# Nanobody design against a nucleotidyl transferase domain protein

Target, a polymerase nucleotidyl transferase domain-containing protein from the Bacteroidota/Chlorobiota group: MKNTLGKIIDYAARIADPEEIILFGSMSTGKANLFSDVDLLIVSDNPAIKKDVAARIRSFSRELSLKSDVLIYSRLEIESETQKPNSFIVAIIKSGKIVYKGY

Starting nanobody: QVQLVESGGGSVQAGGSLRLSCAASGSISSFLSIGWYRQAPGKQRELVAAIRASGRINYADFVKGRFTISRDNAKNTVYLQMNSLKPEDTAVYYCKAEVNIYGGVVEAKDYWGQGTQVTVSS

Folding the sequences together gives this model.
Amino acid sequence: MKNTLGKIIDYAARIADPEEIILFGSMSTGKANLFSDVDLLIVSDNPAIKKDVAARIRSFSRELSLKSDVLIYSRLEIESETQKPNSFIVAIIKSGKIVYKGY
Amino acid sequence: QVQLVESGGGSVQAGGSLRLSCAASGSISSFLSIGWYRQAPGKQRELVAAIRASGRINYADFVKGRFTISRDNAKNTVYLQMNSLKPEDTAVYYCKAEVNIYGGVVEAKDYWGQGTQVTVSS
Repeated sequence: MKNTLGKIIDYAARIADPEEIILFGSMSTGKANLFSDVDLLIVSDNPAIKKDVAARIRSFSRELSLKSDVLIYSRLEIESETQKPNSFIVAIIKSGKIVYKGY
Repeated sequence: QVQLVESGGGSVQAGGSLRLSCAASGSISSFLSIGWYRQAPGKQRELVAAIRASGRINYADFVKGRFTISRDNAKNTVYLQMNSLKPEDTAVYYCKAEVNIYGGVVEAKDYWGQGTQVTVSS
């Protein structure tokens, strides 16, 4: 049986159809995520999903009594982040946990 | 704990066909991926084909359209149809599942079957 986190991941996968979903923050490592219970990085090259999908996932999470933070980045945007010192997105890629594989 | 049981291996002449089956004890639609790897004597285990959670499929380059992976979610079974078999396809074929375990933290785990032998004679 899926717990609440699994339900949120399944919902996100259905509406975003992403390349990957990466979990970070407290439910990935247990450290230092002061603003939300569920933190997801959605990797998608589909520009149509950027704004609306994040809000829908946050609303679904709230209905399940969990706060969430949802980031949506394309592969090109992630590559741009690798050129920056101390990129938060690069840290998520390195230390986060892949929880959905589309591509 | 996921259990994977392969069947369908055996011996065939070059040019022949075999169909491998992998029955899973869990719901395969919920896995990160499920698929087939093979290991020939003296070689490293290598990907043959896998189905991702989205339903998308990856094939190794050496497959070249000869093999087809499919799944039946109702039976929790994945198949590998192998056509136009060559002696170099001789190997032990393993089913592999990648599965998230949801607890206080999320852990991804790999599960392997025991393997099934495929032998292709000239």

The site spans a target helix (Lys2 to Arg14), the loop at Asp17, and a C-terminal strand and tail (Lys97 to Tyr103). Initially the nanobody's CDR2 lies along the tail, while CDR1 and CDR3 meet the strand and CDR3 also reaches the helix.

All structures and binding effects here are computed, and none is measured. Numbering is sequential along each chain rather than by an antibody scheme. Every replacement is in the binder, and each mutant is compared with the current lead, initially the starting nanobody.

## L32A + S54A + V105I

L32A + S54A + V105I is predicted to bind more weakly and has no reliable pose. Alanine shortens Leu32, which rests on target Val99, Tyr100 and Lys101, and removes the Ser54 hydroxyl that bonds to the target's Gly102 backbone. Either loss could matter, whereas Val105 only grazes the target.

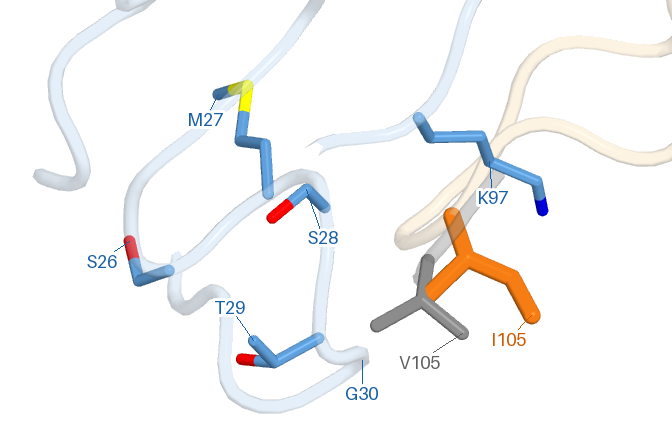
V105I near target Met27 to Thr29 and Lys97, with the old side chain gray, the new one orange and target residues blue. Only one of the repeated predictions is pictured each time, with dashes for its possible hydrogen bonds; the text goes by what most predictions agree on, which may be fewer bonds.

## S30W + R52S + E98I

S30W + R52S + E98I is a poorer predicted binder, with an uncertain placement. Losing Arg52 removes a like charge near target Lys101, but also packing along the tail. Isoleucine cannot keep Glu98's salt bridge to that lysine, and tryptophan adds bulk at a marginal contact.

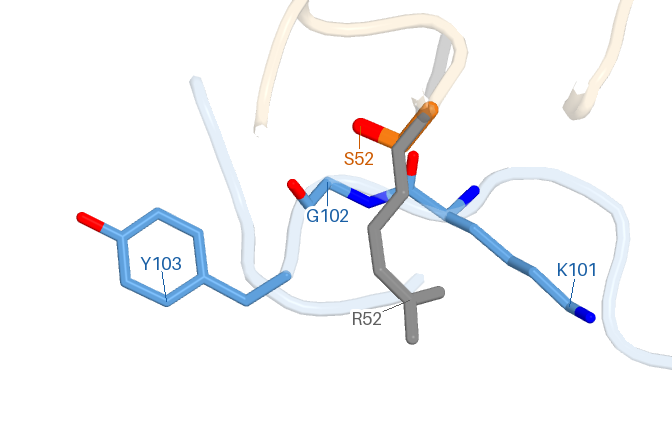
R52S, overlaid on the lead's pose, beside target Lys101, Gly102 and Tyr103.

## S30K + S54L + R56K

Predicted binding is worse for S30K + S54L + R56K, and no convincing complex forms. Leucine cannot make Ser54's hydrogen bond, Lys30 brings positive charge near target Lys2, and Lys56 alters the salt-bridge partner of target Asp17.

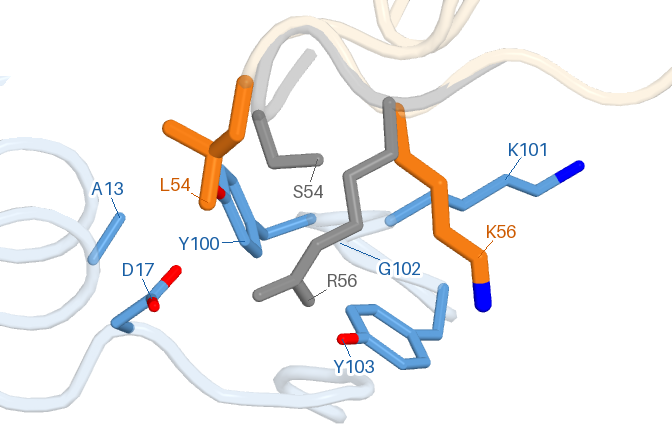
S54L + R56K, overlaid on the lead's pose, near target Asp17 and Tyr100 to Tyr103.

## R56K

R56K alone is also predicted to bind more weakly, without a dependable pose. Arg56 pairs with target Asp17 and lies against target Tyr103. Lysine keeps the charge, so arginine's reach or flat guanidinium group probably matters.

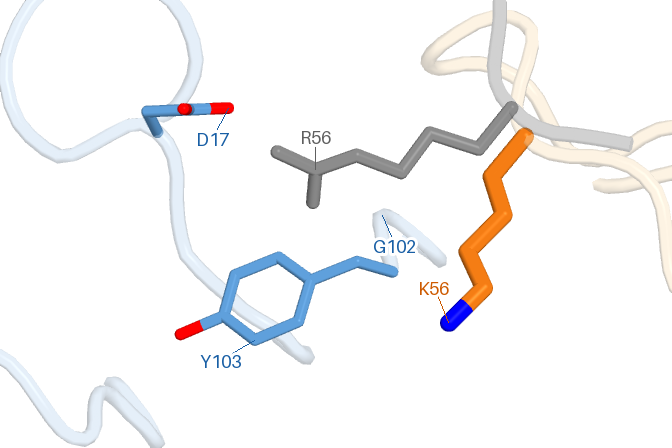
R56K beside target Asp17, Gly102 and Tyr103.

## A53K + Y102H + G104S

A53K + Y102H + G104S is a poorer predicted binder whose position is unresolved. A long, charged lysine replaces Ala53 against target Tyr100, and histidine offers less surface than Tyr102 to target Leu5, Gly6 and Ile9. Serine may also restrict the loop at Gly104.

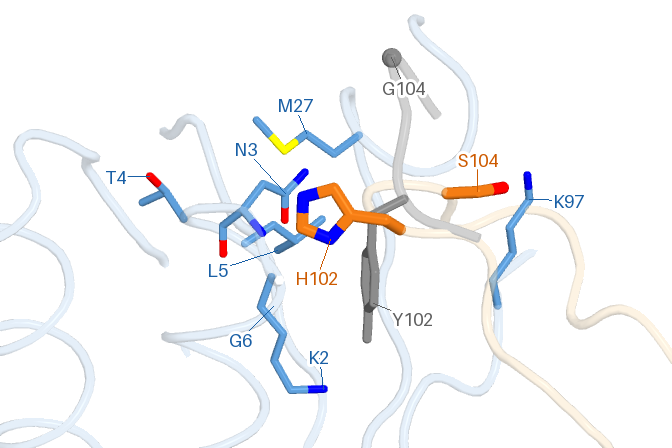
Y102H + G104S, overlaid on the lead's pose, near target Lys2 to Gly6 and Met27.

## A53I + G104P + A108L

A53I + G104P + A108L is predicted to bind much more tightly and becomes the current lead. The pose shifts. Where Ala53 met target Tyr100 and the Lys101 backbone, Ile53 lies against the helix at Asp10, Ala13 and Arg14. Leu108 covers target Ile98, Val99 and Tyr100, where alanine had no steady contact. Binder Ser54 leaves target Gly102 to hydrogen-bond with Asp17, and binder Leu32 loses target Val99.

The added hydrophobic packing plausibly helps, and Pro104, which only brushes target Gly30, may stiffen CDR3. Their separate contributions are unknown.

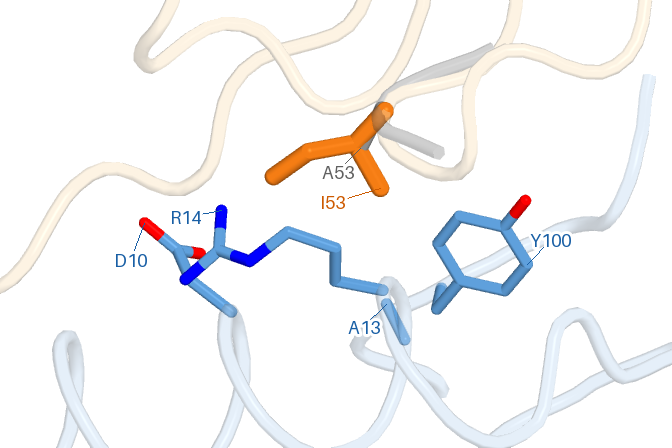
A53I near target Asp10, Ala13, Arg14 and Tyr100, with the earlier binder overlaid on the mutant's pose.

## S33R + R52L + N100Q

S33R + R52L + N100Q is predicted to bind far worse, with no trustworthy pose. Arg52 and Asn100 hydrogen-bond to the target backbone at Gly102 and Val99, respectively. Leucine's side chain cannot do this, glutamine may overreach, and Arg33 could crowd target Tyr103.

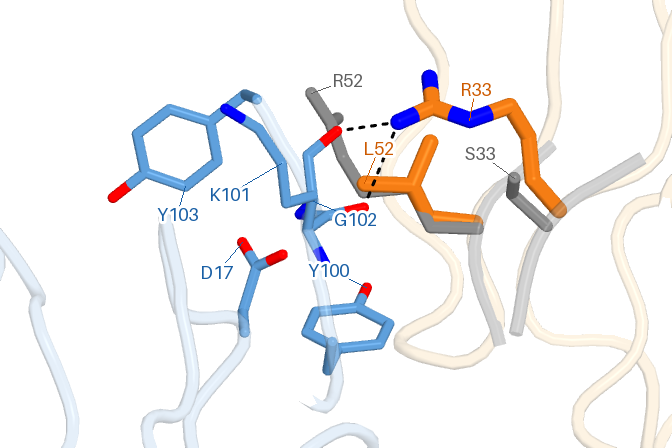
S33R + R52L near target Asp17 and Tyr100 to Tyr103.

## S54V

S54V gives a much poorer predicted binder that cannot be placed reliably. Ser54 nestles against target Arg14 and Asp17 and hydrogen-bonds to the latter. Valine has no hydroxyl, and its branched hydrocarbon likely suits this charged spot badly.

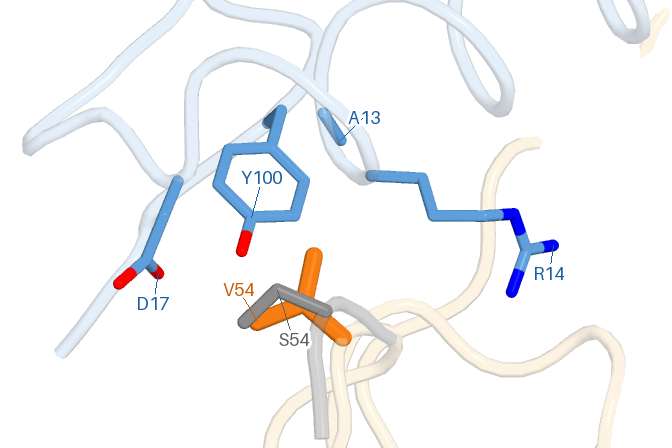
S54V beside target Ala13, Arg14 and Asp17.

## L32G + Y102G + L108V

L32G + Y102G + L108V is predicted to bind much more weakly, and its pose is uncertain. All three replacements trim packing surface: Leu32 on target Tyr100, Tyr102 on the helix and Leu108 on the strand.

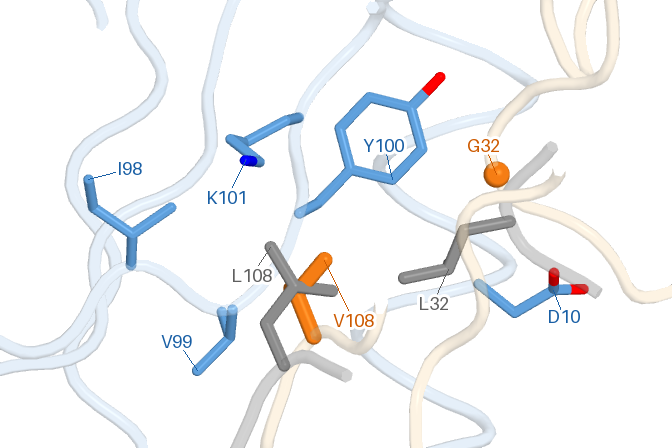
L32G + L108V near target Ile98 to Lys101.

## S54N

Although polar, S54N is also predicted to bind far worse. Asn54 still touches target Arg14 but loses Asp17, and binder Leu108 slips off target Tyr100. New hydrogen bonds from binder Ser29 and Ser33 apparently do not compensate. The position seems to need serine's small size as well as its polarity.

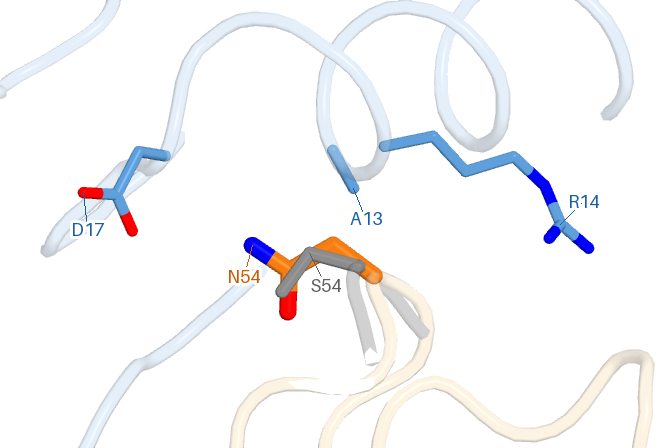
S54N beside target Ala13, Arg14 and Asp17.

## L32V + I53V + S54T

L32V + I53V + S54T is a far poorer predicted binder, lacking a credible pose. The valines shorten the side chains that meet target Tyr100 and the helix. Threonine keeps a hydroxyl, but its extra methyl may fit poorly beside target Asp17.

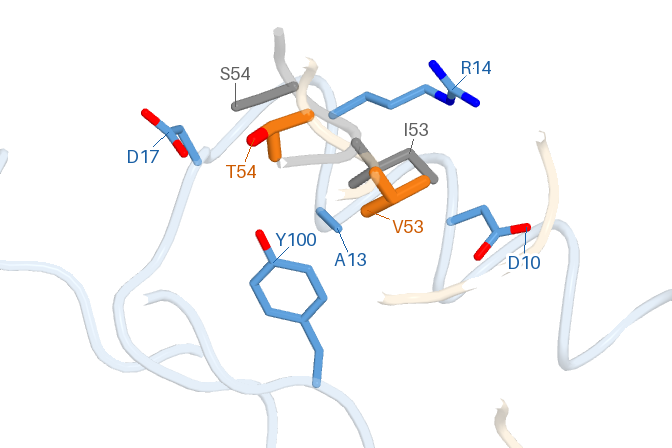
I53V + S54T near target Asp10, Ala13, Arg14 and Asp17.

## N100S

With N100S, predicted binding is much weaker and no clear pose emerges. Binder Asn100 rests on target Val99 and bonds to its backbone. Serine is probably too short to do both.

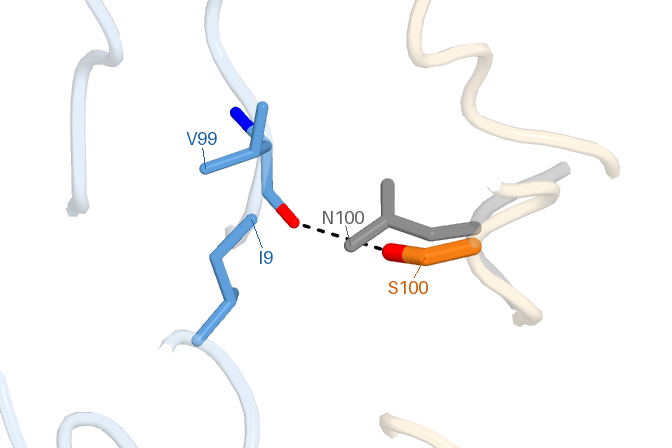
N100S near target Ile9 and Val99.

## Y102H

Y102H on its own is predicted to bind far worse, leaving the placement in doubt. Binder Tyr102 lies across target Lys2, Leu5, Gly6 and Ile9. Glycine leaves room on a helix for a broad ring, and the smaller, more polar histidine likely covers that patch poorly.

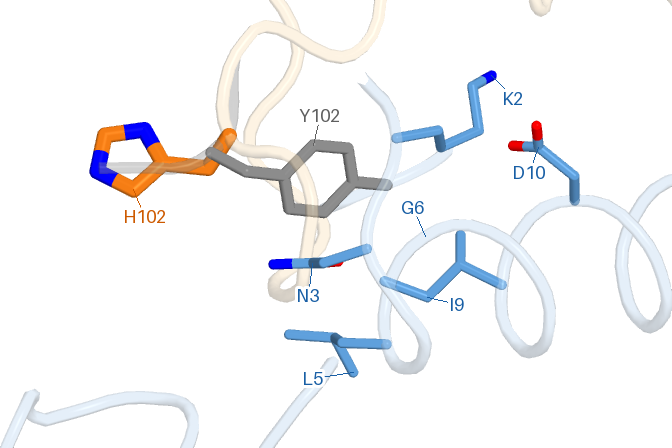
Y102H, overlaid on the lead's pose, near target Lys2, Leu5, Gly6 and Ile9.

## L32N

L32N is a much better predicted binder and becomes the current lead, keeping A53I + G104P + A108L. Asn32 preserves leucine's contact with target Tyr100 and adds a hydrogen bond to the target's Val99 backbone. Binder Leu108 also reaches target Lys101. An amide of about leucine's size probably helps by satisfying the strand's exposed backbone.

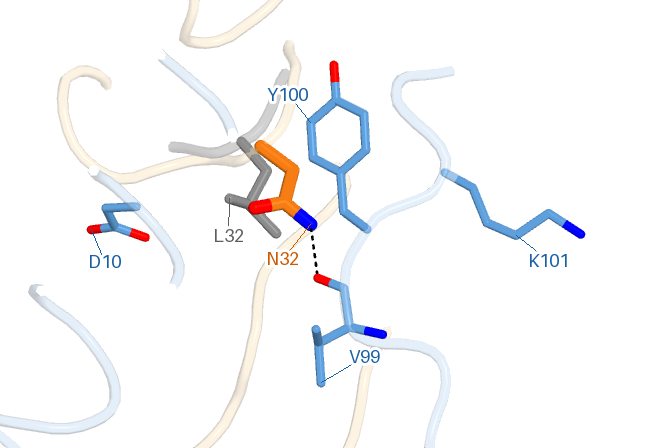
L32N beside target Val99, Tyr100 and Lys101.

## R52I + S54L + Y102M

R52I + S54L + Y102M is predicted to bind much more weakly, with no settled pose. In the current lead, Arg52 forms a salt bridge with target Asp17, bonds to the target's Pro18 backbone and leans on its Tyr103. Hydrophobic residues at 52 and 54 strip two partners from Asp17, while methionine removes the ring from the helix.

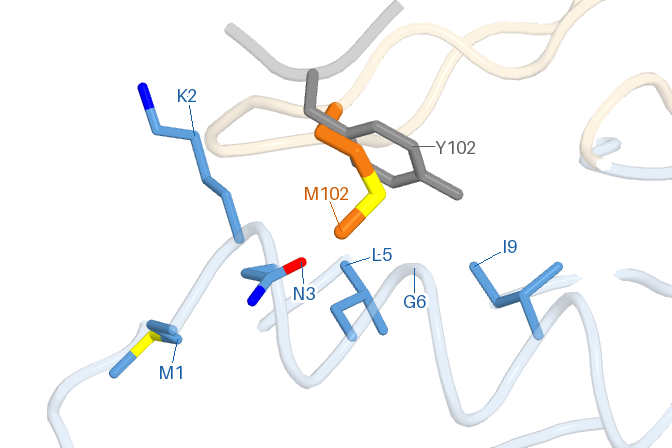
Y102M, overlaid on the lead's pose, near target Lys2, Leu5, Gly6 and Ile9.

## R56P + P104K + L108M

R56P + P104K + L108M is predicted to bind worse. Met108 keeps leucine's contacts and Lys104 settles against target Gly30, but Pro56 touches target Asp17 without a salt bridge. Binder Ser33 and Leu47 also lose the target's tail. The missing charge pair is a plausible cause, though it is not isolated.

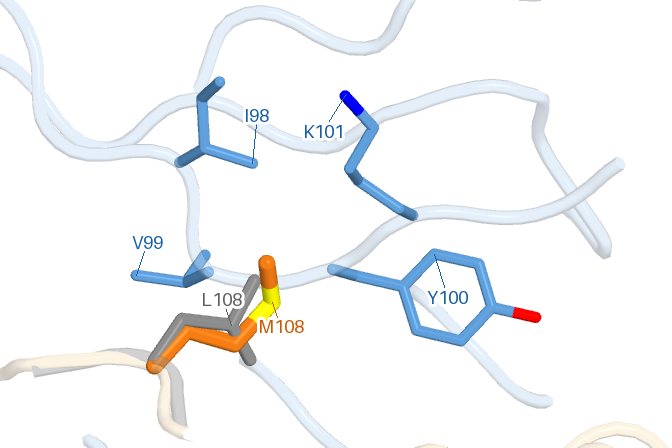
L108M against target Ile98, Val99, Tyr100 and Lys101.

## I53N

I53N yields a poorer predicted binder. Asn53 gains a hydrogen bond to target Arg14 but gives up isoleucine's contact with Asp10. Binder Tyr102 picks up target Ile9, while Leu108 loses target Tyr100. Nonpolar packing at 53 appears to be worth more than the new bond.

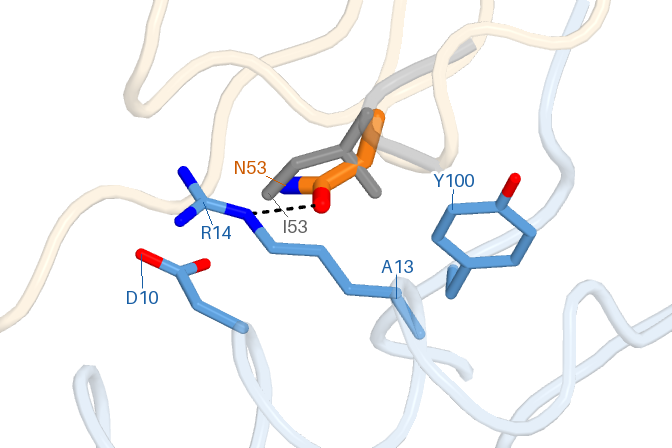
I53N near target Asp10, Ala13, Arg14 and Tyr100.

## Resulting design

The best design overall carries L32N + A53I + G104P + A108L. It is predicted to bind far more tightly than the starting nanobody, with a confidently modelled interface.

Final sequence: QVQLVESGGGSVQAGGSLRLSCAASGSISSFNSIGWYRQAPGKQRELVAAIRISGRINYADFVKGRFTISRDNAKNTVYLQMNSLKPEDTAVYYCKAEVNIYGPVVELKDYWGQGTQVTVSS

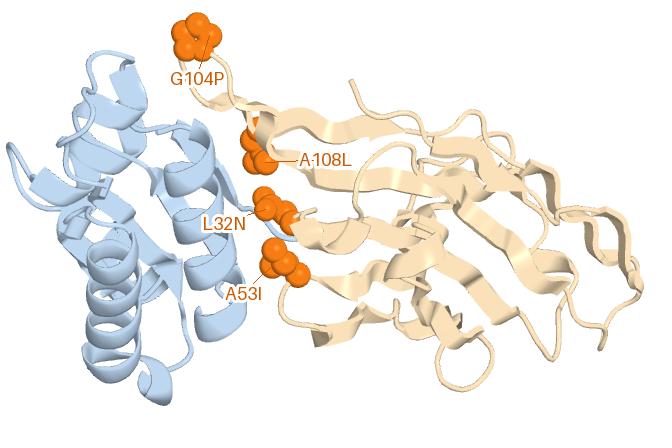
The final complex, with the target pale blue, the binder pale orange and side chains that differ from the start as orange spheres.

## What this target wants

Along the target's strand, the predictions favor binder amides at Asn32 and Asn100 that bond to the Val99 backbone, with a sizeable hydrophobic residue such as Leu108 alongside. On the helix they favor a broad ring at binder Tyr102 and nonpolar packing from Ile53. Around target Asp17 they favor binder Arg52 and Arg56 for salt bridges and Ser54 for a compact hydroxyl. Pro104 is retained, but its own value is untested.

The predictions argue against enlarging Ser54, shortening Asn100, putting histidine at 102 or asparagine at 53, and giving up Arg56. Even conservative replacements can fare poorly here, which suggests that length and shape matter alongside charge and polarity.